The target is eS24, a protein of the small ribosomal subunit, here from the archaeal group Nitrososphaerota. The site is a face of β-strands with an adjoining loop, where exposed hydrophobic side chains lie among charged and polar ones.

Target sequence: MGIKMLEKLSESRNDVIGRSELILVADVDGGTPSRGETIKAVSELLKIDTNRLALVRIKPSFGSSKTLINVRVYDTPEALLIFEPRYRLIRQGLLEPKKEKGRAAS

The binder is a nanobody, which starts as: QVQLQESGGGLVQAGGSLRLSCAASGRTSSVAMYGWFRQAPGKEREFVAAIIWRNGKTYDADSVKGRFAISRDNAKNTVYLQMNSLKPEDTAVYYCAAVAIYTVGGGLEFDEYWGQGTQVTVSS

All structures and outcomes here come from computational prediction rather than measurement, and real binding may differ. Residues are numbered sequentially along each chain, not by an antibody scheme.

At the outset, the target's loop residue Phe62 is surrounded by binder Met33, Phe37, Ala97, Val99 and Trp114. The binder's CDR2 loop meets target Glu7, Lys8 and Leu9, while its CDR3 covers the strands around target Ile23 and Arg57. Each variant is made from, and compared with, the best design so far, called the template.

What happens with M33V/E112S, which shortens one side chain in CDR1 and another in CDR3?

Result: The variant ranks far worse. In the template, Met33 rests against target Leu9, Val25 and Phe62, while Glu112 hydrogen-bonds to target Ser61 and the Phe62 backbone. The variant cannot be placed reliably on the target. The shorter residues may fall short of these partners, but their effects cannot be separated.

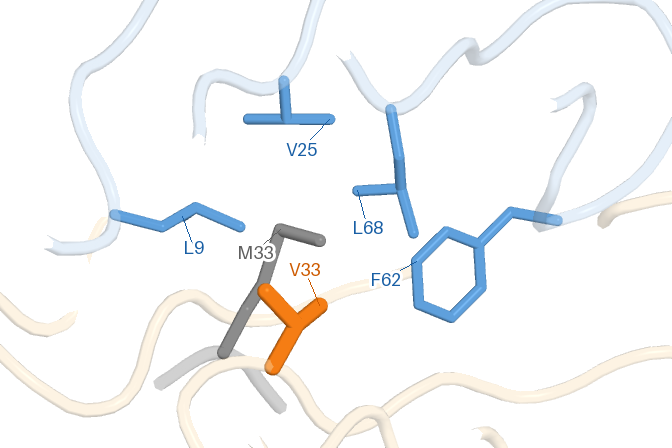
M33V with target Leu9, Val25, Phe62 and Leu68; in close-ups the old side chain is gray, the new one orange and target residues blue. Throughout, dashed lines are the polar contacts of just the one model drawn; the description keeps to bonds found in a majority of the models.

How does F110Q, an amide in place of a CDR3 ring, compare?

Result: Predicted binding is essentially unchanged, and the template stays. Phe110 lies against target Ile23, Arg57, Lys59 and Leu68. Glutamine keeps the Leu68 contact and hydrogen-bonds to Arg57, while the backbone of binder Leu108 gains bonds to target Glu21 and Asn70. These polar interactions plausibly offset the lost packing.

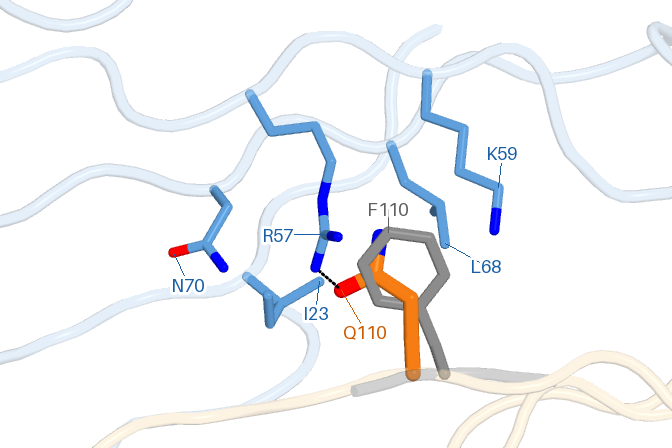
F110Q among target Ile23, Arg57, Lys59, Leu68 and Asn70.

What does I52K/R54Y do in CDR2?

Result: It ranks lower. Ile52 normally contacts target Glu7 and Leu9, and binder Arg54 hydrogen-bonds to the backbone of target Lys8. No dependable arrangement emerges for the variant, so it is only an inference that a charged lysine suits the hydrophobic Leu9 less well than isoleucine does.

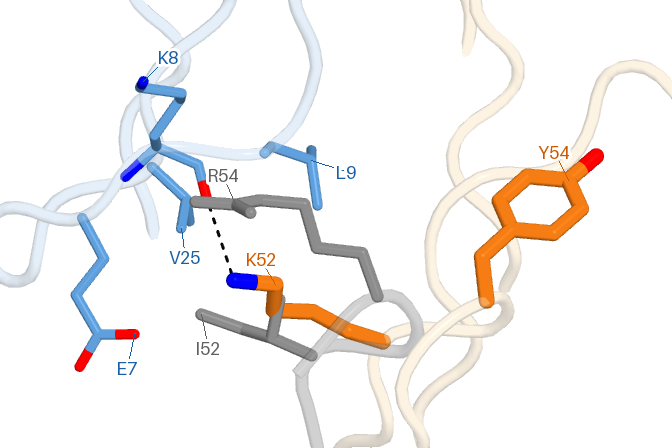
I52K/R54Y beside target Glu7, Lys8, Leu9 and Val25.

And N55H/A98W, which puts rings into CDR2 and CDR3?

Result: The calculation disfavors the pair. Binder Asn55 only grazes target Glu7, as binder Ala98 does target Phe62. The variant's placement is uncertain, and such faint contacts do not explain the drop, though tryptophan may be hard to fit into an alanine's space.

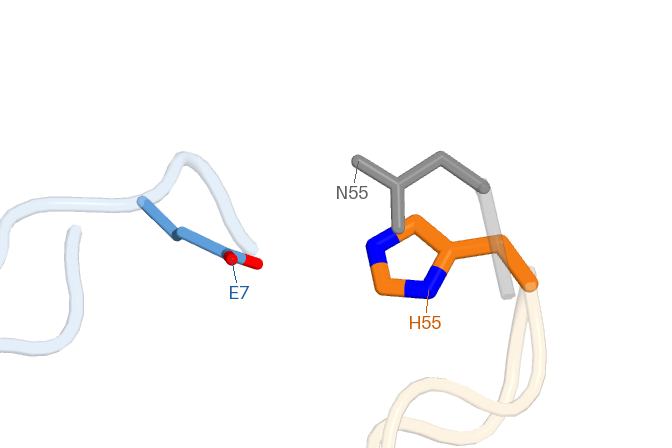
N55H next to target Glu7.

Where does A50P/I101W, again spanning CDR2 and CDR3, rank?

Result: It ranks far lower. The template's Ile101 fits against target Leu9, Ser10 and Ile23, whereas its Ala50 hardly reaches target Phe62. The model finds no convincing complex for the variant. Tryptophan could crowd the interface, and proline, which lacks a backbone NH, could disturb the binder's fold.

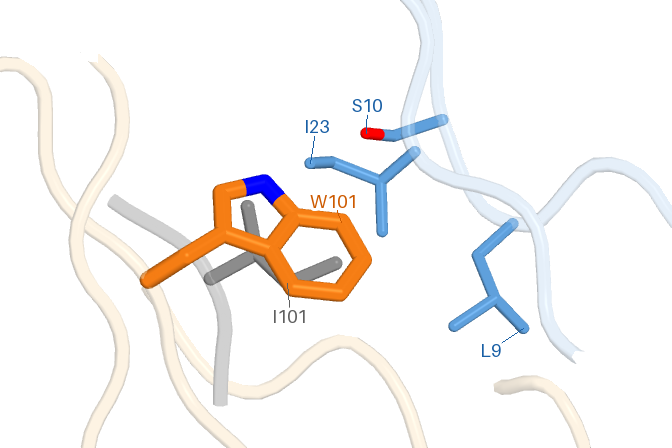
I101W with target Leu9, Ser10 and Ile23.

What follows from Y34S, which removes a ring from CDR1?

Result: Predicted binding is improved, and this variant becomes the template. Tyrosine and serine alike only brush target Phe62, so the differences lie elsewhere. Binder Val99 gains contact with target Leu68, the binder's Leu108 backbone bonds to target Asn70, and binder Glu112 trades its hydrogen bond to target Ser61 for one to the Gly63 backbone. The smaller residue may let CDR3 settle differently.

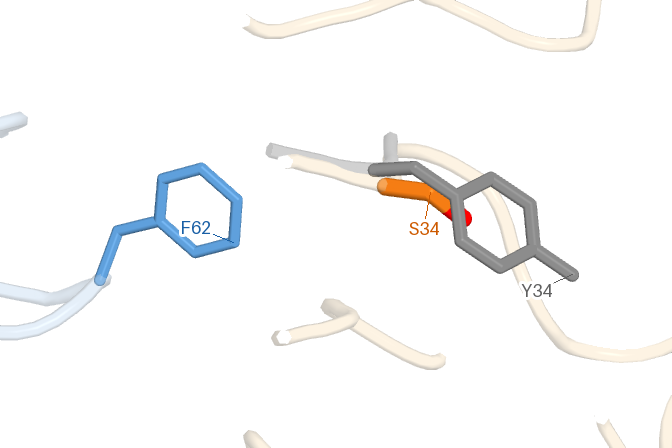
Y34S near target Phe62.

With Ser34 in place, how does the more polar pair M33Q/F110S fare?

Result: This variant ranks worse. Gln33 still touches target Leu9 and Phe62 but misses Val25. Ser110 hydrogen-bonds to target Lys59, yet gives up the ring's packing on target Ile23, Arg57, Lys59 and Leu68. Reduced hydrophobic cover is a likely cost; the glutamine tolerated earlier at 110 at least reaches Leu68.

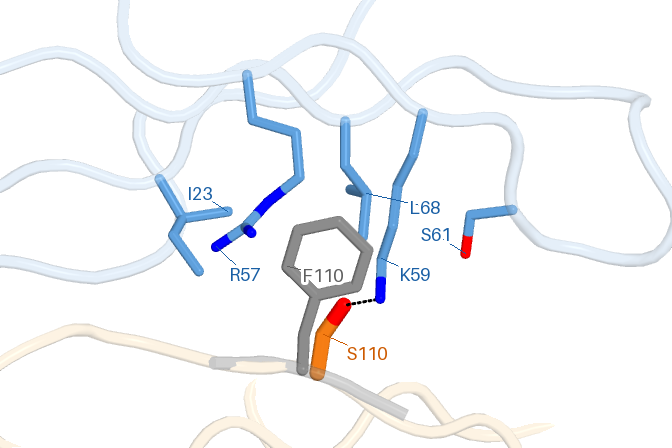
F110S with target Ile23, Arg57, Lys59, Ser61 and Leu68.

What if small residues in CDR1 and CDR3 grow, as in A32I/G107R?

Result: The change is expected to hurt. Ile32 presses on target Leu9 more than alanine does, but binder Ile101 loses target Leu9 and Ser10, so one contact may simply displace others. Where binder Gly107 skims target Glu21, arginine brings a positive charge near target Arg57, which probably repels it.

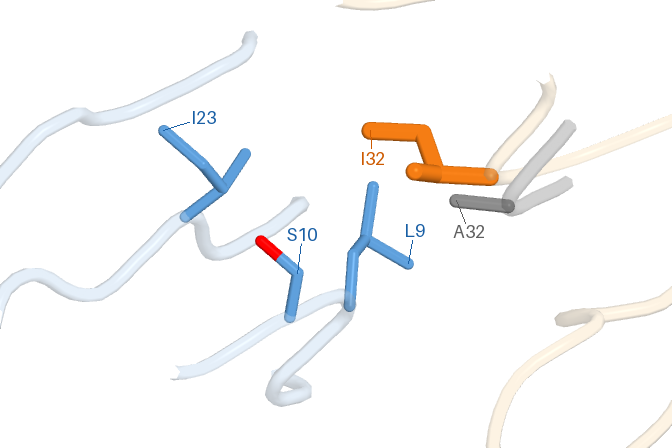
A32I beside target Leu9, Ser10 and Ile23.

How is V99K, a lone substitution in CDR3, received?

Result: Predicted binding is sharply reduced. Val99 sits against target Phe62 and Leu68, and with lysine there the model cannot settle on a binding position. The likely reason is that a long, charged side chain is costly to bury in a hydrophobic spot that fits valine.

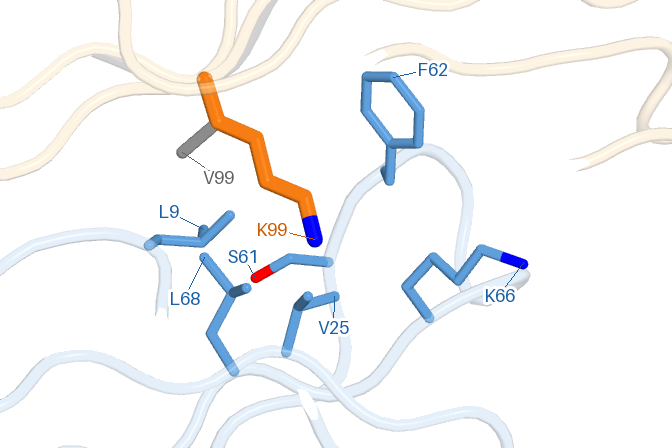
V99K, overlaid on the template's pose, with target Leu9, Val25, Phe62 and Leu68.

What about N55Y on its own in CDR2?

Result: It is disfavored by the calculation. Asparagine has only a glancing contact with target Glu7, while tyrosine makes a hydrogen bond to the backbone of target Lys8. The contacts leave the decline unexplained, and show that an added bond need not raise a design's rank.

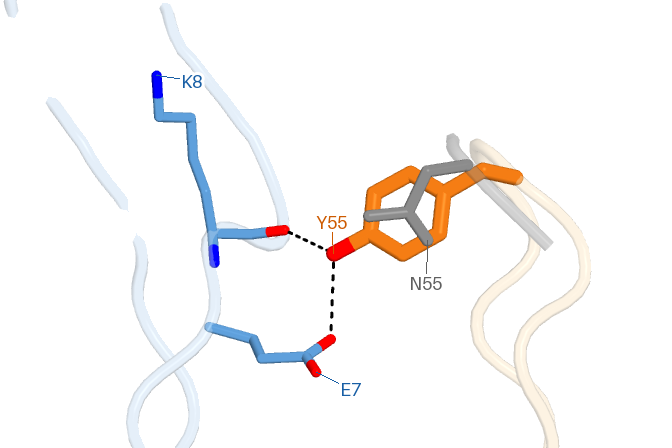
N55Y with target Glu7 and Lys8.

What comes of I101L/G106P, both in CDR3?

Result: The variant ranks lower. Leucine keeps target Ile23 but loses isoleucine's contacts with Leu9 and Ser10, and binder Leu108 leaves target Ser12. Pro106, like glycine, remains marginal to target Arg19 and Glu21. Either the altered branching at 101 or a stiffer loop could be responsible.

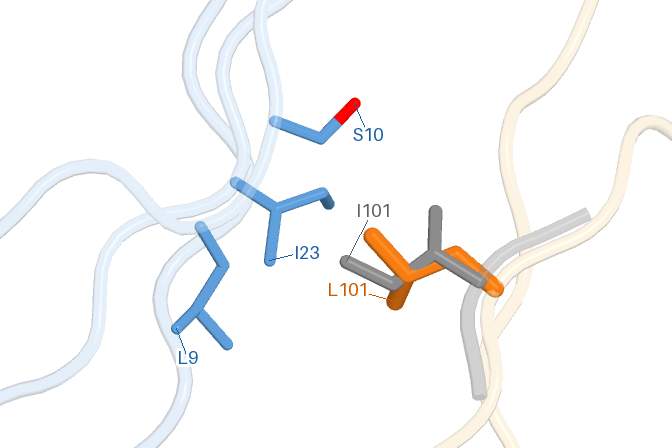
I101L beside target Leu9, Ser10 and Ile23.

How does the calculation treat G35V/G107R, replacing glycines in CDR1 and CDR3?

Result: It disfavors them. Val35 packs against target Phe62, which glycine scarcely reaches, but Arg107 finds no lasting partner. Hydrogen bonds from binder Leu108 to target Asn70 and from binder Glu112 to target Gly63 disappear, suggesting that a disturbed CDR3 outweighs the new packing.

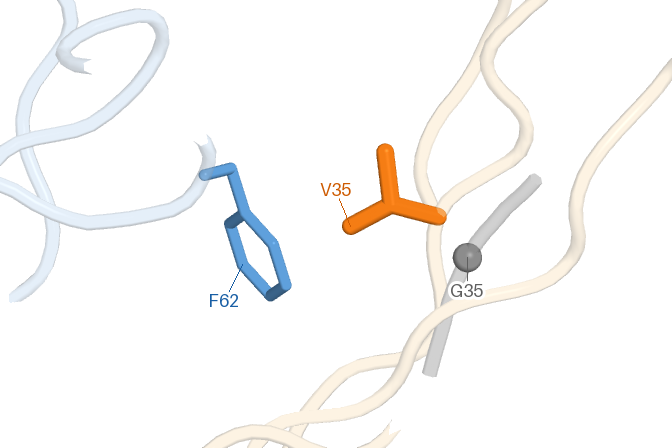
G35V next to target Phe62.

And the chemically milder G35S/R54K, in CDR1 and CDR2?

Result: Predicted binding is reduced. Ser35 stays at the fringe of target Phe62, and Lys54 does not keep arginine's contact with target Lys8. Other contacts rearrange, with binder Glu112 and Trp114 both losing target Gly63. Either substitution could lie behind the decline.

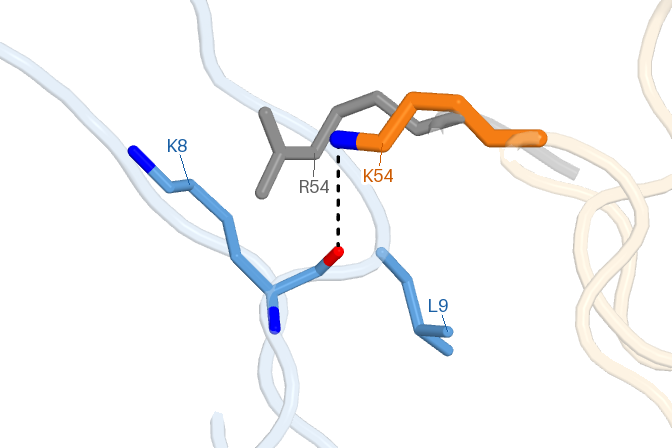
R54K with target Lys8 and Leu9.

What happens when Y59F/F110W exchanges aromatic residues in CDR2 and CDR3?

Result: The pair ranks higher, and both substitutions join the template. Trp110 retains the packing on target Ile23, Arg57, Lys59 and Leu68 and adds a hydrogen bond to Ser61. Phe59 loses tyrosine's hydrogen bond to target Glu7 but lies against both Glu7 and Met5. Tryptophan's broad ring and NH donor seem suited to this mixed surface, although neither substitution can be credited alone.

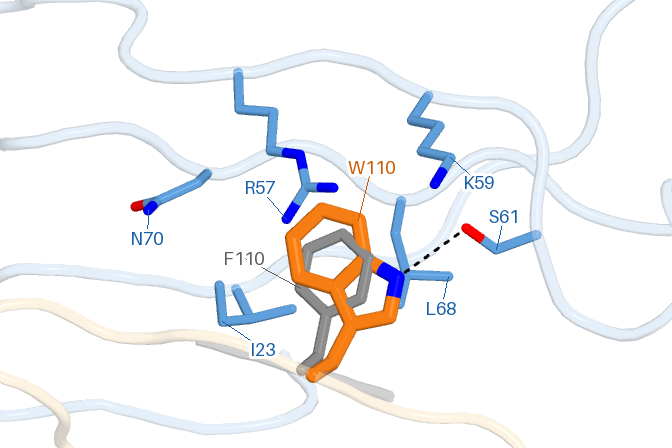
F110W among target Ile23, Arg57, Lys59, Ser61, Leu68 and Asn70.

What is the effect of L108E/E112S, which moves a negative charge along CDR3?

Result: The ranking is about level, so neither is carried forward. Glu108 preserves leucine's packing on target Glu21 and Ile23 and hydrogen-bonds to Ser12, while its backbone bond moves from target Asn70 to Arg57. Ser112 gives up glutamate's hold on target Ser61 and the Phe62 backbone. Gains and losses may cancel, and the tolerance of serine here hints that M33V matters in the earlier M33V/E112S drop.

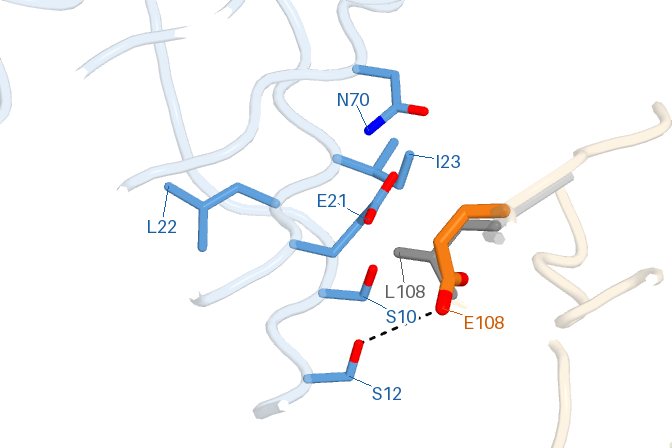
L108E with target Ser10, Ser12, Glu21, Ile23 and Asn70.

Where does W53V/G105R, trimming CDR2 and adding charge to CDR3, land?

Result: It ranks better and becomes the template. Neither position touches the target consistently, before or after. The one new interaction is a hydrogen bond from the backbone of binder Gly106 to target Arg72. An indirect effect on loop shape is possible, but the contacts do not reveal which substitution matters.

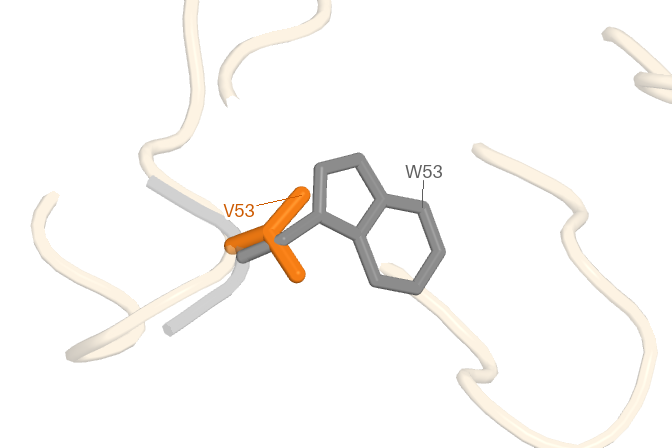
W53V, with no target residue near enough to be drawn.

How does L108R/E112L, which makes CDR3 more positive, compare?

Result: The calculation strongly disfavors it. Arg108 keeps target Ser12 and Asn70 but loses leucine's contacts with Glu21 and Ile23. Leu112 touches target Phe62, yet cannot make glutamate's hydrogen bond to its backbone. The binder's framework also slips, with Phe37 and Phe47 losing target Ser65 and Trp114 losing target Gly63. Loosening both the strand and loop contacts may explain the size of the fall.

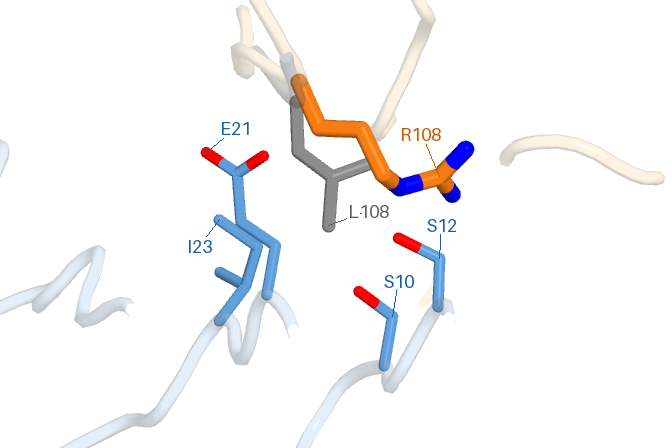
L108R beside target Ser10, Ser12, Glu21 and Ile23.

What if the same arginine has a different CDR3 companion, as in G106W/L108R?

Result: Predicted binding is about the same, and the template is retained. Trp106 maintains glycine's backbone bond to target Arg72. This time Arg108 packs along target Glu21 and Ile23, hydrogen-bonds to Ser10 and keeps the backbone bond to Asn70. Arginine can therefore be accommodated, which points to E112L, or its combination with arginine, as the likely problem in the previous variant.

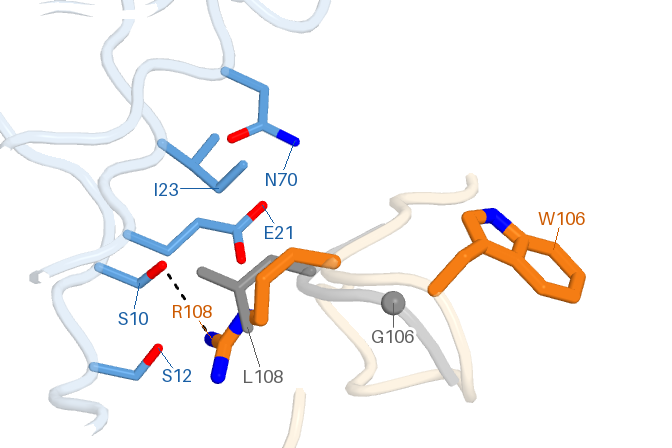
G106W/L108R with target Ser10, Ser12, Glu21, Ile23 and Asn70.

The best design overall carries Y34S/W53V/Y59F/G105R/F110W. It ranks far better than the starting nanobody, and its interface is predicted with confidence.

Final sequence: QVQLQESGGGLVQAGGSLRLSCAASGRTSSVAMSGWFRQAPGKEREFVAAIIVRNGKTFDADSVKGRFAISRDNAKNTVYLQMNSLKPEDTAVYYCAAVAIYTVRGGLEWDEYWGQGTQVTVSS

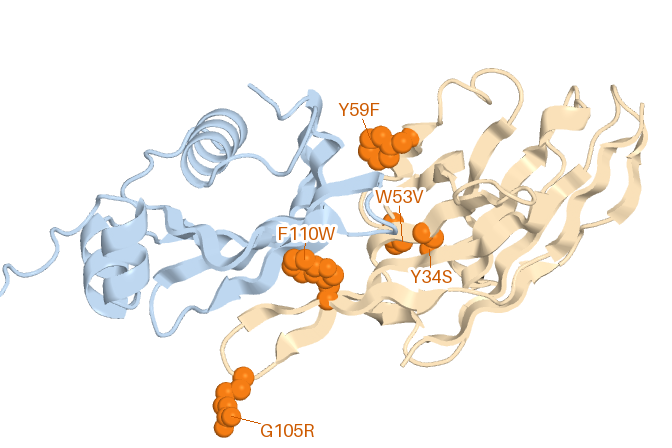
The whole final complex, with the target pale blue, the binder pale orange and side chains that differ from the start as orange spheres.

What, then, does this target want from a binder? The predictions favor close-fitting hydrophobic cover. Binder Met33, Phe37, Phe47, Ala50, Ala97 and Val99 enclose target Phe62, while binder Ile52 and Ile101 flank target Leu9. At binder position 110 they favor a side chain that both packs and hydrogen-bonds, with tryptophan ranking best, in company with Phe59. Binder position 108 is more permissive, accepting leucine, glutamate or arginine in variants where it still lies along target Glu21 and Ile23.

Around this center, the favored design has salt bridges from binder Lys57 to target Glu7 and from binder Glu109 to target Arg57. Its CDR3 backbone bonds to target Glu21, Asn70 and Arg72, and its Glu112 to the backbone of target Phe62. Positions with little direct contact deserve attention too, as binder Ser34 and the Val53 and Arg105 pair show.

The clearest things to avoid in the binder, according to the predictions, are lysine at 99 and tyrosine at 55. Paired substitutions also caution against shortening Met33, reshaping Ile101, replacing Gly35 or Arg54, introducing proline at 50 or 106, and placing arginine at 107 or leucine at 112.